# Mutating a minibinder against a WapI family immunity protein

The target is a WapI family immunity protein from *Bacteroides heparinolyticus*.

Target sequence: MKAMWLKLNLEGIDFHLQISKYRKSTHENWDDEWCEVDLTLQAKEWLNYLIISDETLLAAEVEEIRDKIDALLNDKLDKPEKIEFIEPDFELHLHSKEDIRKNPDIVYVKPGCEIADIDMDFQVSFWNRDGGLSANRLLLSFGREDLEILLCYLRYITGIVDDHDEMVHRLISEGCLYG

Starting binder sequence: RHFKNLPPLDQLKAYERIIALIEKMIAETDDPEVLEKLEEQLEEAEEEHDDLAEWIEENPEVVRRNR

Here is the predicted structure of the unmutated complex.
Amino acid sequence: MKAMWLKLNLEGIDFHLQISKYRKSTHENWDDEWCEVDLTLQAKEWLNYLIISDETLLAAEVEEIRDKIDALLNDKLDKPEKIEFIEPDFELHLHSKEDIRKNPDIVYVKPGCEIADIDMDFQVSFWNRDGGLSANRLLLSFGREDLEILLCYLRYITGIVDDHDEMVHRLISEGCLYG
Amino acid sequence: RHFKNLPPLDQLKAYERIIALIEKMIAETDDPEVLEKLEEQLEEAEEEHDDLAEWIEENPEVVRRNR
């Protein structure tokens, strides 16, 4: 498998992700196929965070993220969903479309803005020195376009699409996929 | 992997996730030999979860997070 990286700009934060060592599980053992996950978060002068973590996601967990984001983008999630993982480094919160007119705290809705579009929160956890998790979290917001790019990346690393895919080509030319 | 190094309540959550994952794999599997292996693993994971949950109930002082 190619060691492709994903790059996104999330409201001024450079998000760099690599998922490597993906192999499809035969399901003979639930824990056979662990992926390595490398994540870098950078913003000029105020953020420089790096996770280098071997065996953070099972191949099956990577596939679940791919499938849930695909479902979200195609309006197949009818309620918010949270994706938790065996290793707690990350957590994903998926938010389906919402008719904001149903929110009792909203008095006025601008015409054409009645439906809040989908988004996702990518939540990063921090480890304490003693091995437990900190209560502090870093939350990164993904909009629709960010999710479309992430889905293409996940489809690429899981072998659903390859270098001949039109979107993969476009994202490589734009610098969103590199390696 | 090192979820077994987490505090006990976080380990319990990890076991719940493992159980859910195995159940999803069972739902996706048509091969009877693979299904049998997964069902054995599900029983083992459920037993480990239940043993940990019982231990937590018997040891409330050890489970306190910031100690």

All structures and outcomes here are computed predictions, not measurements, and real binding may differ.

## 1. R1L/L38F/R65A

The starting design is the first baseline. Binder Arg1, in the N-terminal loop, hydrogen-bonds to target Ser53 and forms a salt bridge with Asp89. Leu38, in helix 2, rests against target His27, while Arg65 makes no lasting contact.

Grafting these mutations onto the baseline greatly loosens its predicted grip. Leu1 loses contact and binder Arg17 loses its salt bridges, although Phe38 reaches target His27 and Asn29. Lost charge pairing may contribute.

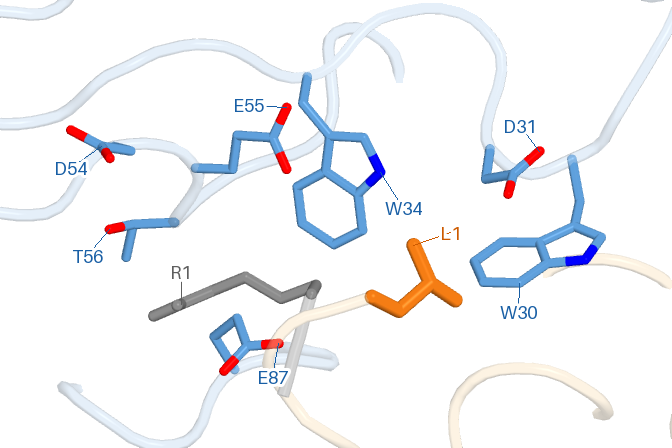
R1L near target Trp34, Glu55 and Glu87, with the old side chain gray, the new one orange and target residues blue. Throughout, dashed lines are the polar contacts of just the one model drawn; a bond that most other predictions lack is treated as absent in the text.

## 2. R17Y/K37L/L38F

Binder Arg17, in helix 1, pairs with target Glu61 and Glu64 and lies across Glu84, Phe85 and Ile86. Lys37 pairs with target Glu28, and Leu38 touches target His27.

Basically, this combination pushes predicted binding far downward. No reliable bound arrangement emerges, perhaps because two positive charges facing an acidic surface are gone.

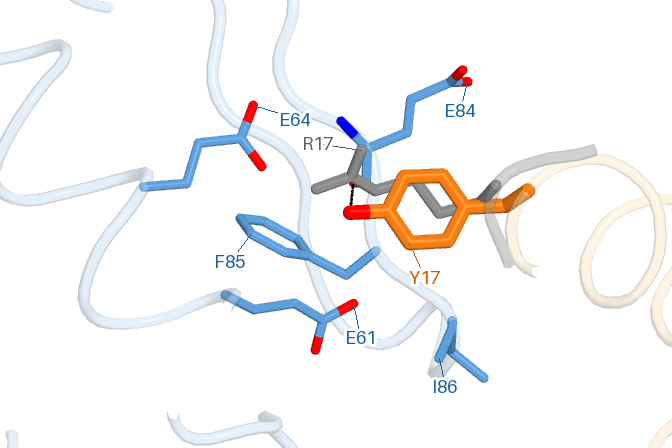
R17Y beside target Glu61, Glu64, Glu84, Phe85 and Ile86.

## 3. I22R/L38S

Binder Ile22, in helix 1, sits against target Trp30, and Leu38 against target His27.

This variant is expected to associate far less readily than the baseline, and it cannot be placed with confidence. Polar side chains probably cover these rings poorly, since burying them means giving up contact with water.

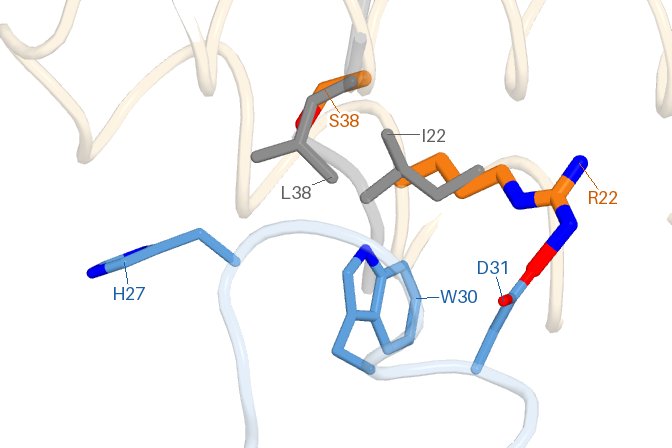
I22R/L38S beside target His27, Trp30 and Asp31.

## 4. R1I/I18R/I22V

Binder Arg1 engages target Ser53 and Asp89. Ile18 and Ile22 both touch target Trp30, and Ile18 also meets target Ile86.

Once these mutations are introduced, modelled binding becomes much weaker. Arg18 gains a salt bridge to target Asp31 and Val22 still touches Trp30, but Ile1 only grazes the surface and helix 2 lets go of target Glu28. One new charge pair apparently cannot offset the losses.

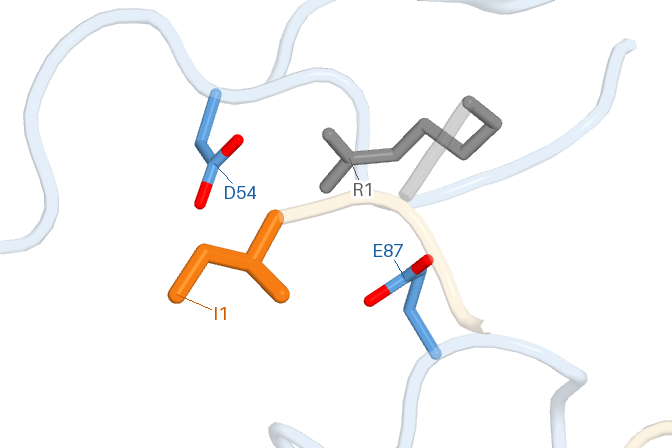
R1I near target Asp54 and Glu87, with the old binder overlaid on the new pose.

## 5. M25P/L38D

Binder Met25, in helix 1, covers target His27 and Trp30, and Leu38 shares the His27 contact.

The bottom line is far poorer predicted binding. Pro25 keeps only His27, which Asp38 scarcely reaches and binder Thr29 and Val34 release. Proline, lacking a backbone NH, may distort the helix, while aspartate removes nonpolar surface.

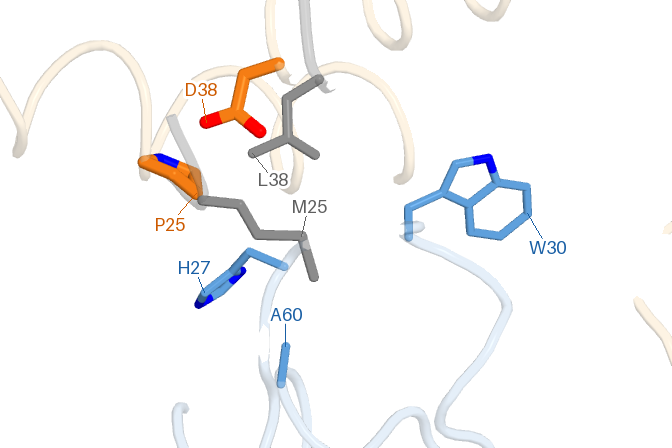
M25P/L38D beside target His27, Trp30 and Ala60.

## 6. P7S/M25Q

Binder Pro7, in the opening loop, leans on target Gly132, and Met25 on target His27 and Trp30.

Adding this pair to the baseline loosens its computed grip. Ser7 has no stable partner, Gln25 only brushes its neighbours, and binder Arg17 loses both salt bridges. Reduced nonpolar packing at either mutated site could be responsible.

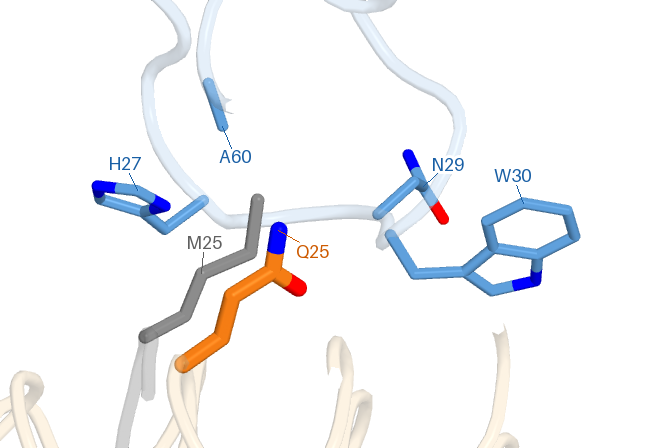
M25Q beside target His27, Asn29, Trp30 and Ala60.

## 7. R17D/Q41K

Binder Arg17 pairs with target Glu61 and Glu64. Gln41, in helix 2, hydrogen-bonds to the backbone of target Glu28 and Trp30.

Together, these mutations drive predicted binding sharply downward, leaving no trustworthy pose. Asp17 would probably be repelled by the target's glutamates, and lysine cannot both donate and accept hydrogen bonds as glutamine's amide can.

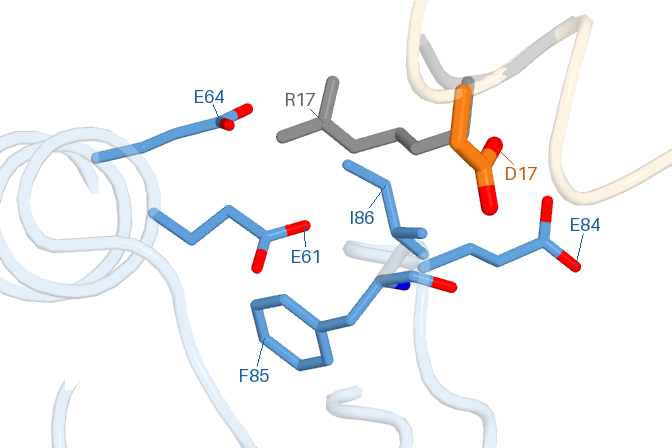
R17D overlaid on the earlier design's pose, near target Glu61, Glu64 and Glu84.

## 8. R17Q/M25F

Besides its salt bridges, binder Arg17 contacts target Glu84, Phe85 and Ile86. Met25 lies against target His27 and Trp30.

The variant is predicted to associate more readily and becomes the baseline. Gln17 keeps the packing without the salt bridges, and Phe25 spans target His27 and Ala60. Binder Ala14, Leu21 and Glu28 gain contacts with target Ile86, Trp30 and His27, respectively, while binder Thr29, Val34 and Leu38 leave His27. Helix 1 may sit more snugly, though neither mutation can be credited alone.

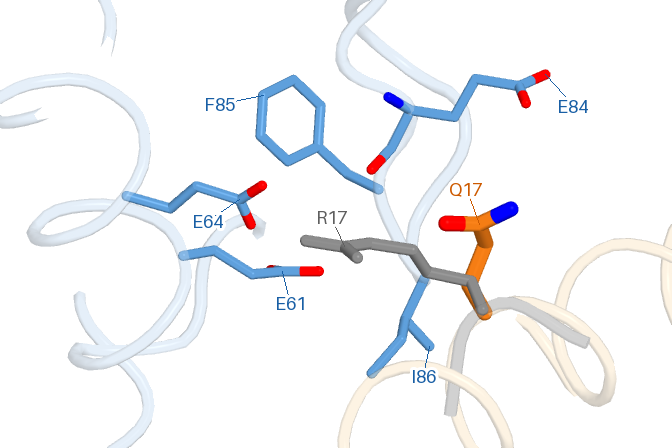
R17Q beside target Glu61, Glu64, Glu84, Phe85 and Ile86.

## 9. R1H/Q41T

In this baseline, binder Arg1 only skims target Glu55 and Glu87, while Gln41 retains both hydrogen bonds to the target backbone.

The net result is poorer predicted binding. His1 gains a hydrogen bond to the backbone of target Glu55, but Thr41 hardly reaches target Trp30. Threonine is probably too short to replace glutamine here.

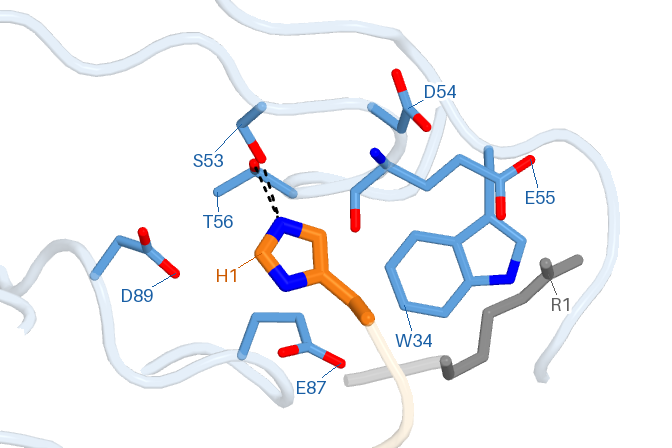
R1H near target Trp34, Glu55 and Glu87.

## 10. P7L/Q17E/L38I

Binder Pro7 touches target Gly132, Gln17 covers target Glu84 through Ile86, and Leu38 now meets target Glu28.

With these mutations in place, the binder is expected to be much weaker. Leu7 and Ile38 both find contacts, but Glu17 sits close to target Glu84, and binder Phe3 loses its hold on target Ile86 and Glu87. Repulsion between the glutamates is a plausible contributor.

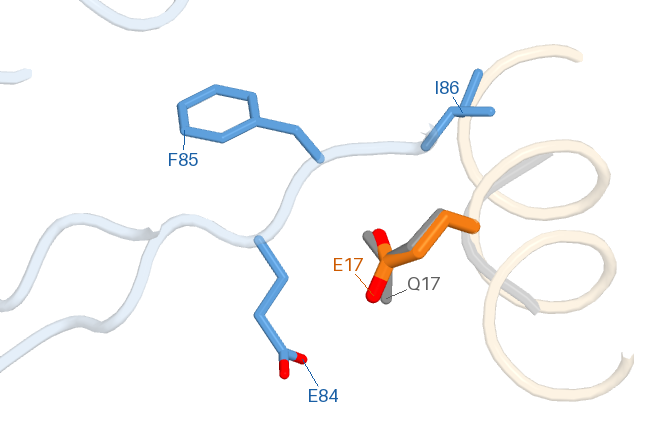
Q17E beside target Glu84, Phe85 and Ile86.

## 11. I22M/R67K

Binder Ile22 contacts target Trp30, whereas the terminal Arg67 has no consistent partner.

Grafting on this pair weakens the modelled grip. Met22 still touches Trp30 and Lys67 stays free, but binder Gln41 no longer packs against that tryptophan. Flexible methionine may support the site less well, though the contacts explain little.

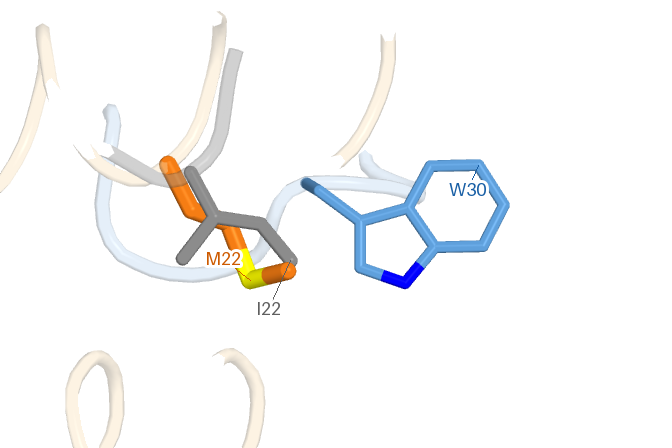
I22M beside target Trp30.

## 12. A14F/Q17I/K37H

Binder Ala14 touches target Ile86, Gln17 covers target Glu84 through Ile86, and Lys37 grazes target Glu28.

In short, predicted binding falls steeply. Phe14 reaches target Phe85, Ile86 and Pro88, Ile17 keeps the existing packing, and His37 remains peripheral. However, binder Leu21 leaves target Trp30, and Gln41 loses its bond to target Glu28. The bulky Phe14 may nudge the helices out of position.

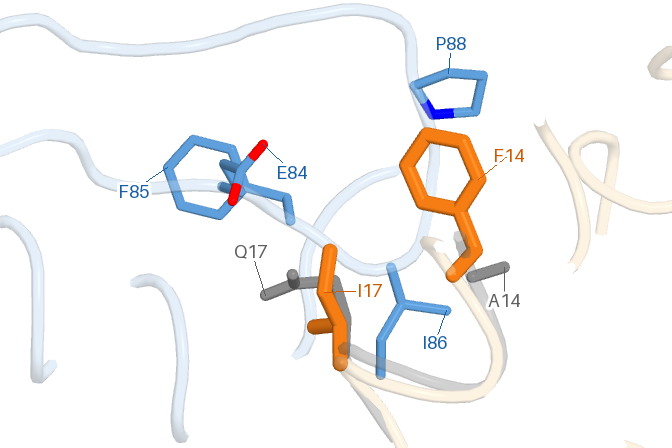
A14F/Q17I beside target Glu84, Phe85, Ile86 and Pro88.

## 13. H2I/L21D

Binder His2 lightly touches target Glu87, and Leu21 rests against target Trp30.

This variant is predicted to associate far less readily, with no dependable placement on the target. The likeliest cost is burying the charge of Asp21 against a hydrophobic surface, although H2I is not tested separately.

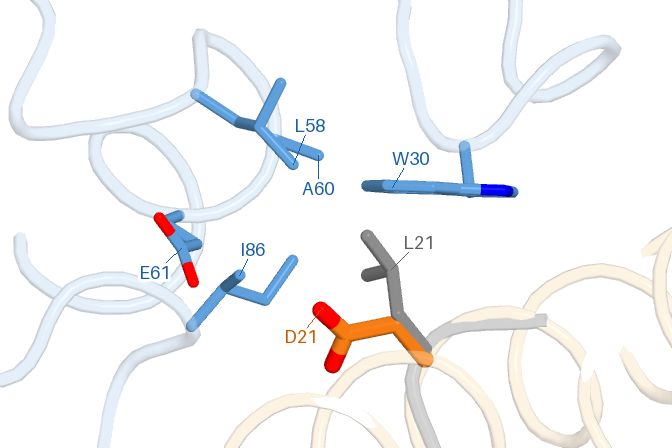
L21D overlaid on the earlier design's pose, near target Trp30, Leu58, Glu61 and Ile86.

## 14. F3R/F25L

Binder Phe3 lies against target Ile86, and its backbone hydrogen-bonds to target Glu87. Phe25 spans target His27 and Ala60.

The bottom line is poorer computed binding. Arg3 trades those contacts for packing and a salt bridge with Glu87, plus contact with target Trp34. Leu25 keeps only His27. Aromatic rings may fill these sites better.

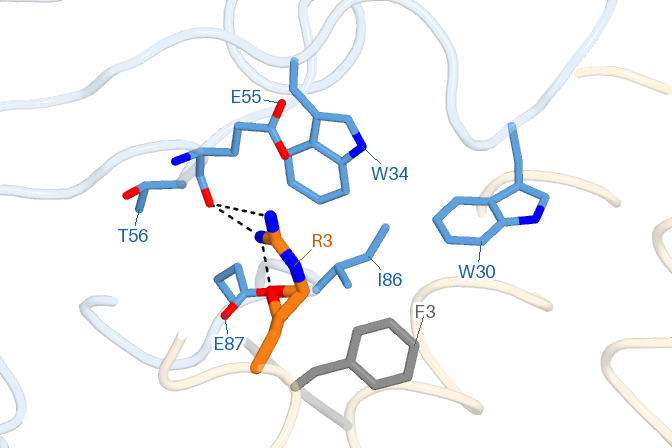
F3R near target Trp34, Ile86 and Glu87.

## 15. H2K/F3W/Q17L

Binder His2 grazes target Glu87, Phe3 engages target Ile86 and Glu87, and Gln17 covers target Glu84 through Ile86.

Once these mutations are introduced, predicted binding tightens, and the variant becomes the baseline. Lys2 hydrogen-bonds to target Ser53, pairs with Asp89, touches Trp127 and bonds through its backbone to Glu87. Trp3 keeps the old contacts and adds packing against Glu87, while Leu17 covers the same stretch as glutamine. Binder Lys13 also pairs with target Glu84. Better charge matching and hydrophobic burial probably share the credit.

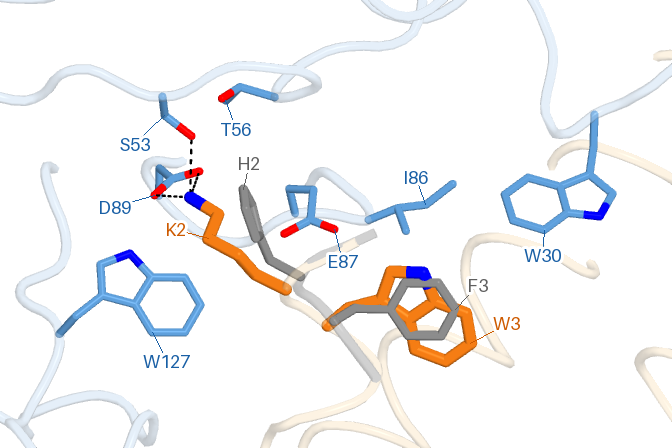
H2K/F3W near target Ser53, Ile86, Glu87, Asp89 and Trp127.

## 16. A14L/Q41M

Binder Ala14 now only brushes target Ile86, and Gln41 still bonds to the backbone of target Glu28 and Trp30.

Adding these mutations greatly loosens the baseline's predicted grip. Leu14 meets Ile86 and Met41 meets Trp30, but both backbone bonds disappear, as does the bond from binder Lys2 to target Ser53. Losing the amide, crowding at position 14, or both could explain this.

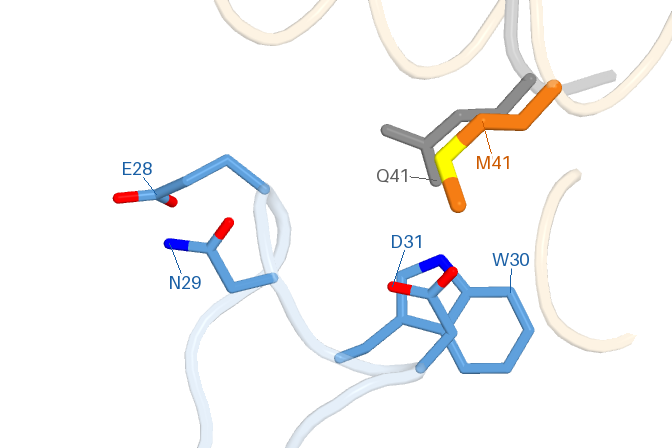
Q41M beside target Glu28, Asn29, Trp30 and Asp31.

## 17. A14S/K24R/E40A

Binder Ala14 skims target Ile86, while Lys24 in helix 1 and Glu40 in helix 2 make no lasting contact.

Basically, predicted binding goes almost nowhere, and the baseline stays. Ser14 bonds to the backbone of Ile86 and Arg24 pairs with target Glu64, but binder Lys2 loses target Ser53. The new polar contacts may do little more than repay the cost of displacing water.

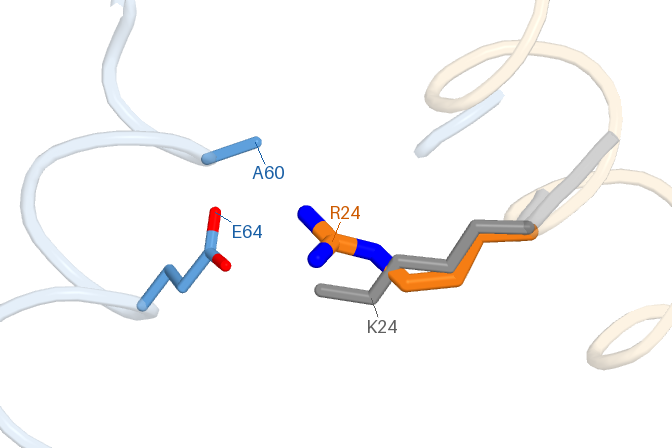
K24R beside target Ala60 and Glu64.

## What this target wants from a binder

The best design is variant 15, which carries H2K/F3W/R17L/M25F relative to the start and is predicted to bind far better than it.

Final sequence: RKWKNLPPLDQLKAYELIIALIEKFIAETDDPEVLEKLEEQLEEAEEEHDDLAEWIEENPEVVRRNR

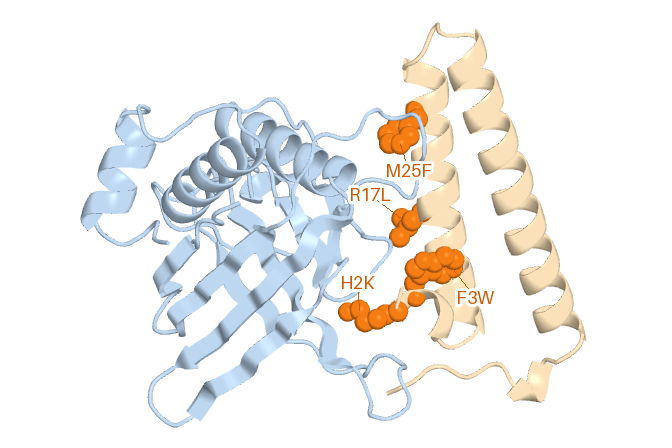
The final complex, with the target pale blue, the binder pale orange and side chains that differ from the start as orange spheres.

The predictions favor a hydrophobic face on helix 1, where binder Leu17, Ile18, Leu21, Ile22 and Phe25 cover target His27, Trp30, Ala60 and Glu84 through Ile86. In the binder's opening loop, they favor a positive residue reaching target Asp89, as Lys2 does, and an aromatic at position 3 against target Ile86. On helix 2, they favor keeping Gln41, whose amide holds the target backbone.

They disfavor acidic residues at binder positions 17 and 21, arginine at 18 or 22, proline or glutamine at 25, and bulk at 14. Every variant replacing Leu38 also fares worse, and extra salt bridges do not guarantee better predicted binding. Because all mutations come in groups, each of these positional preferences remains an inference.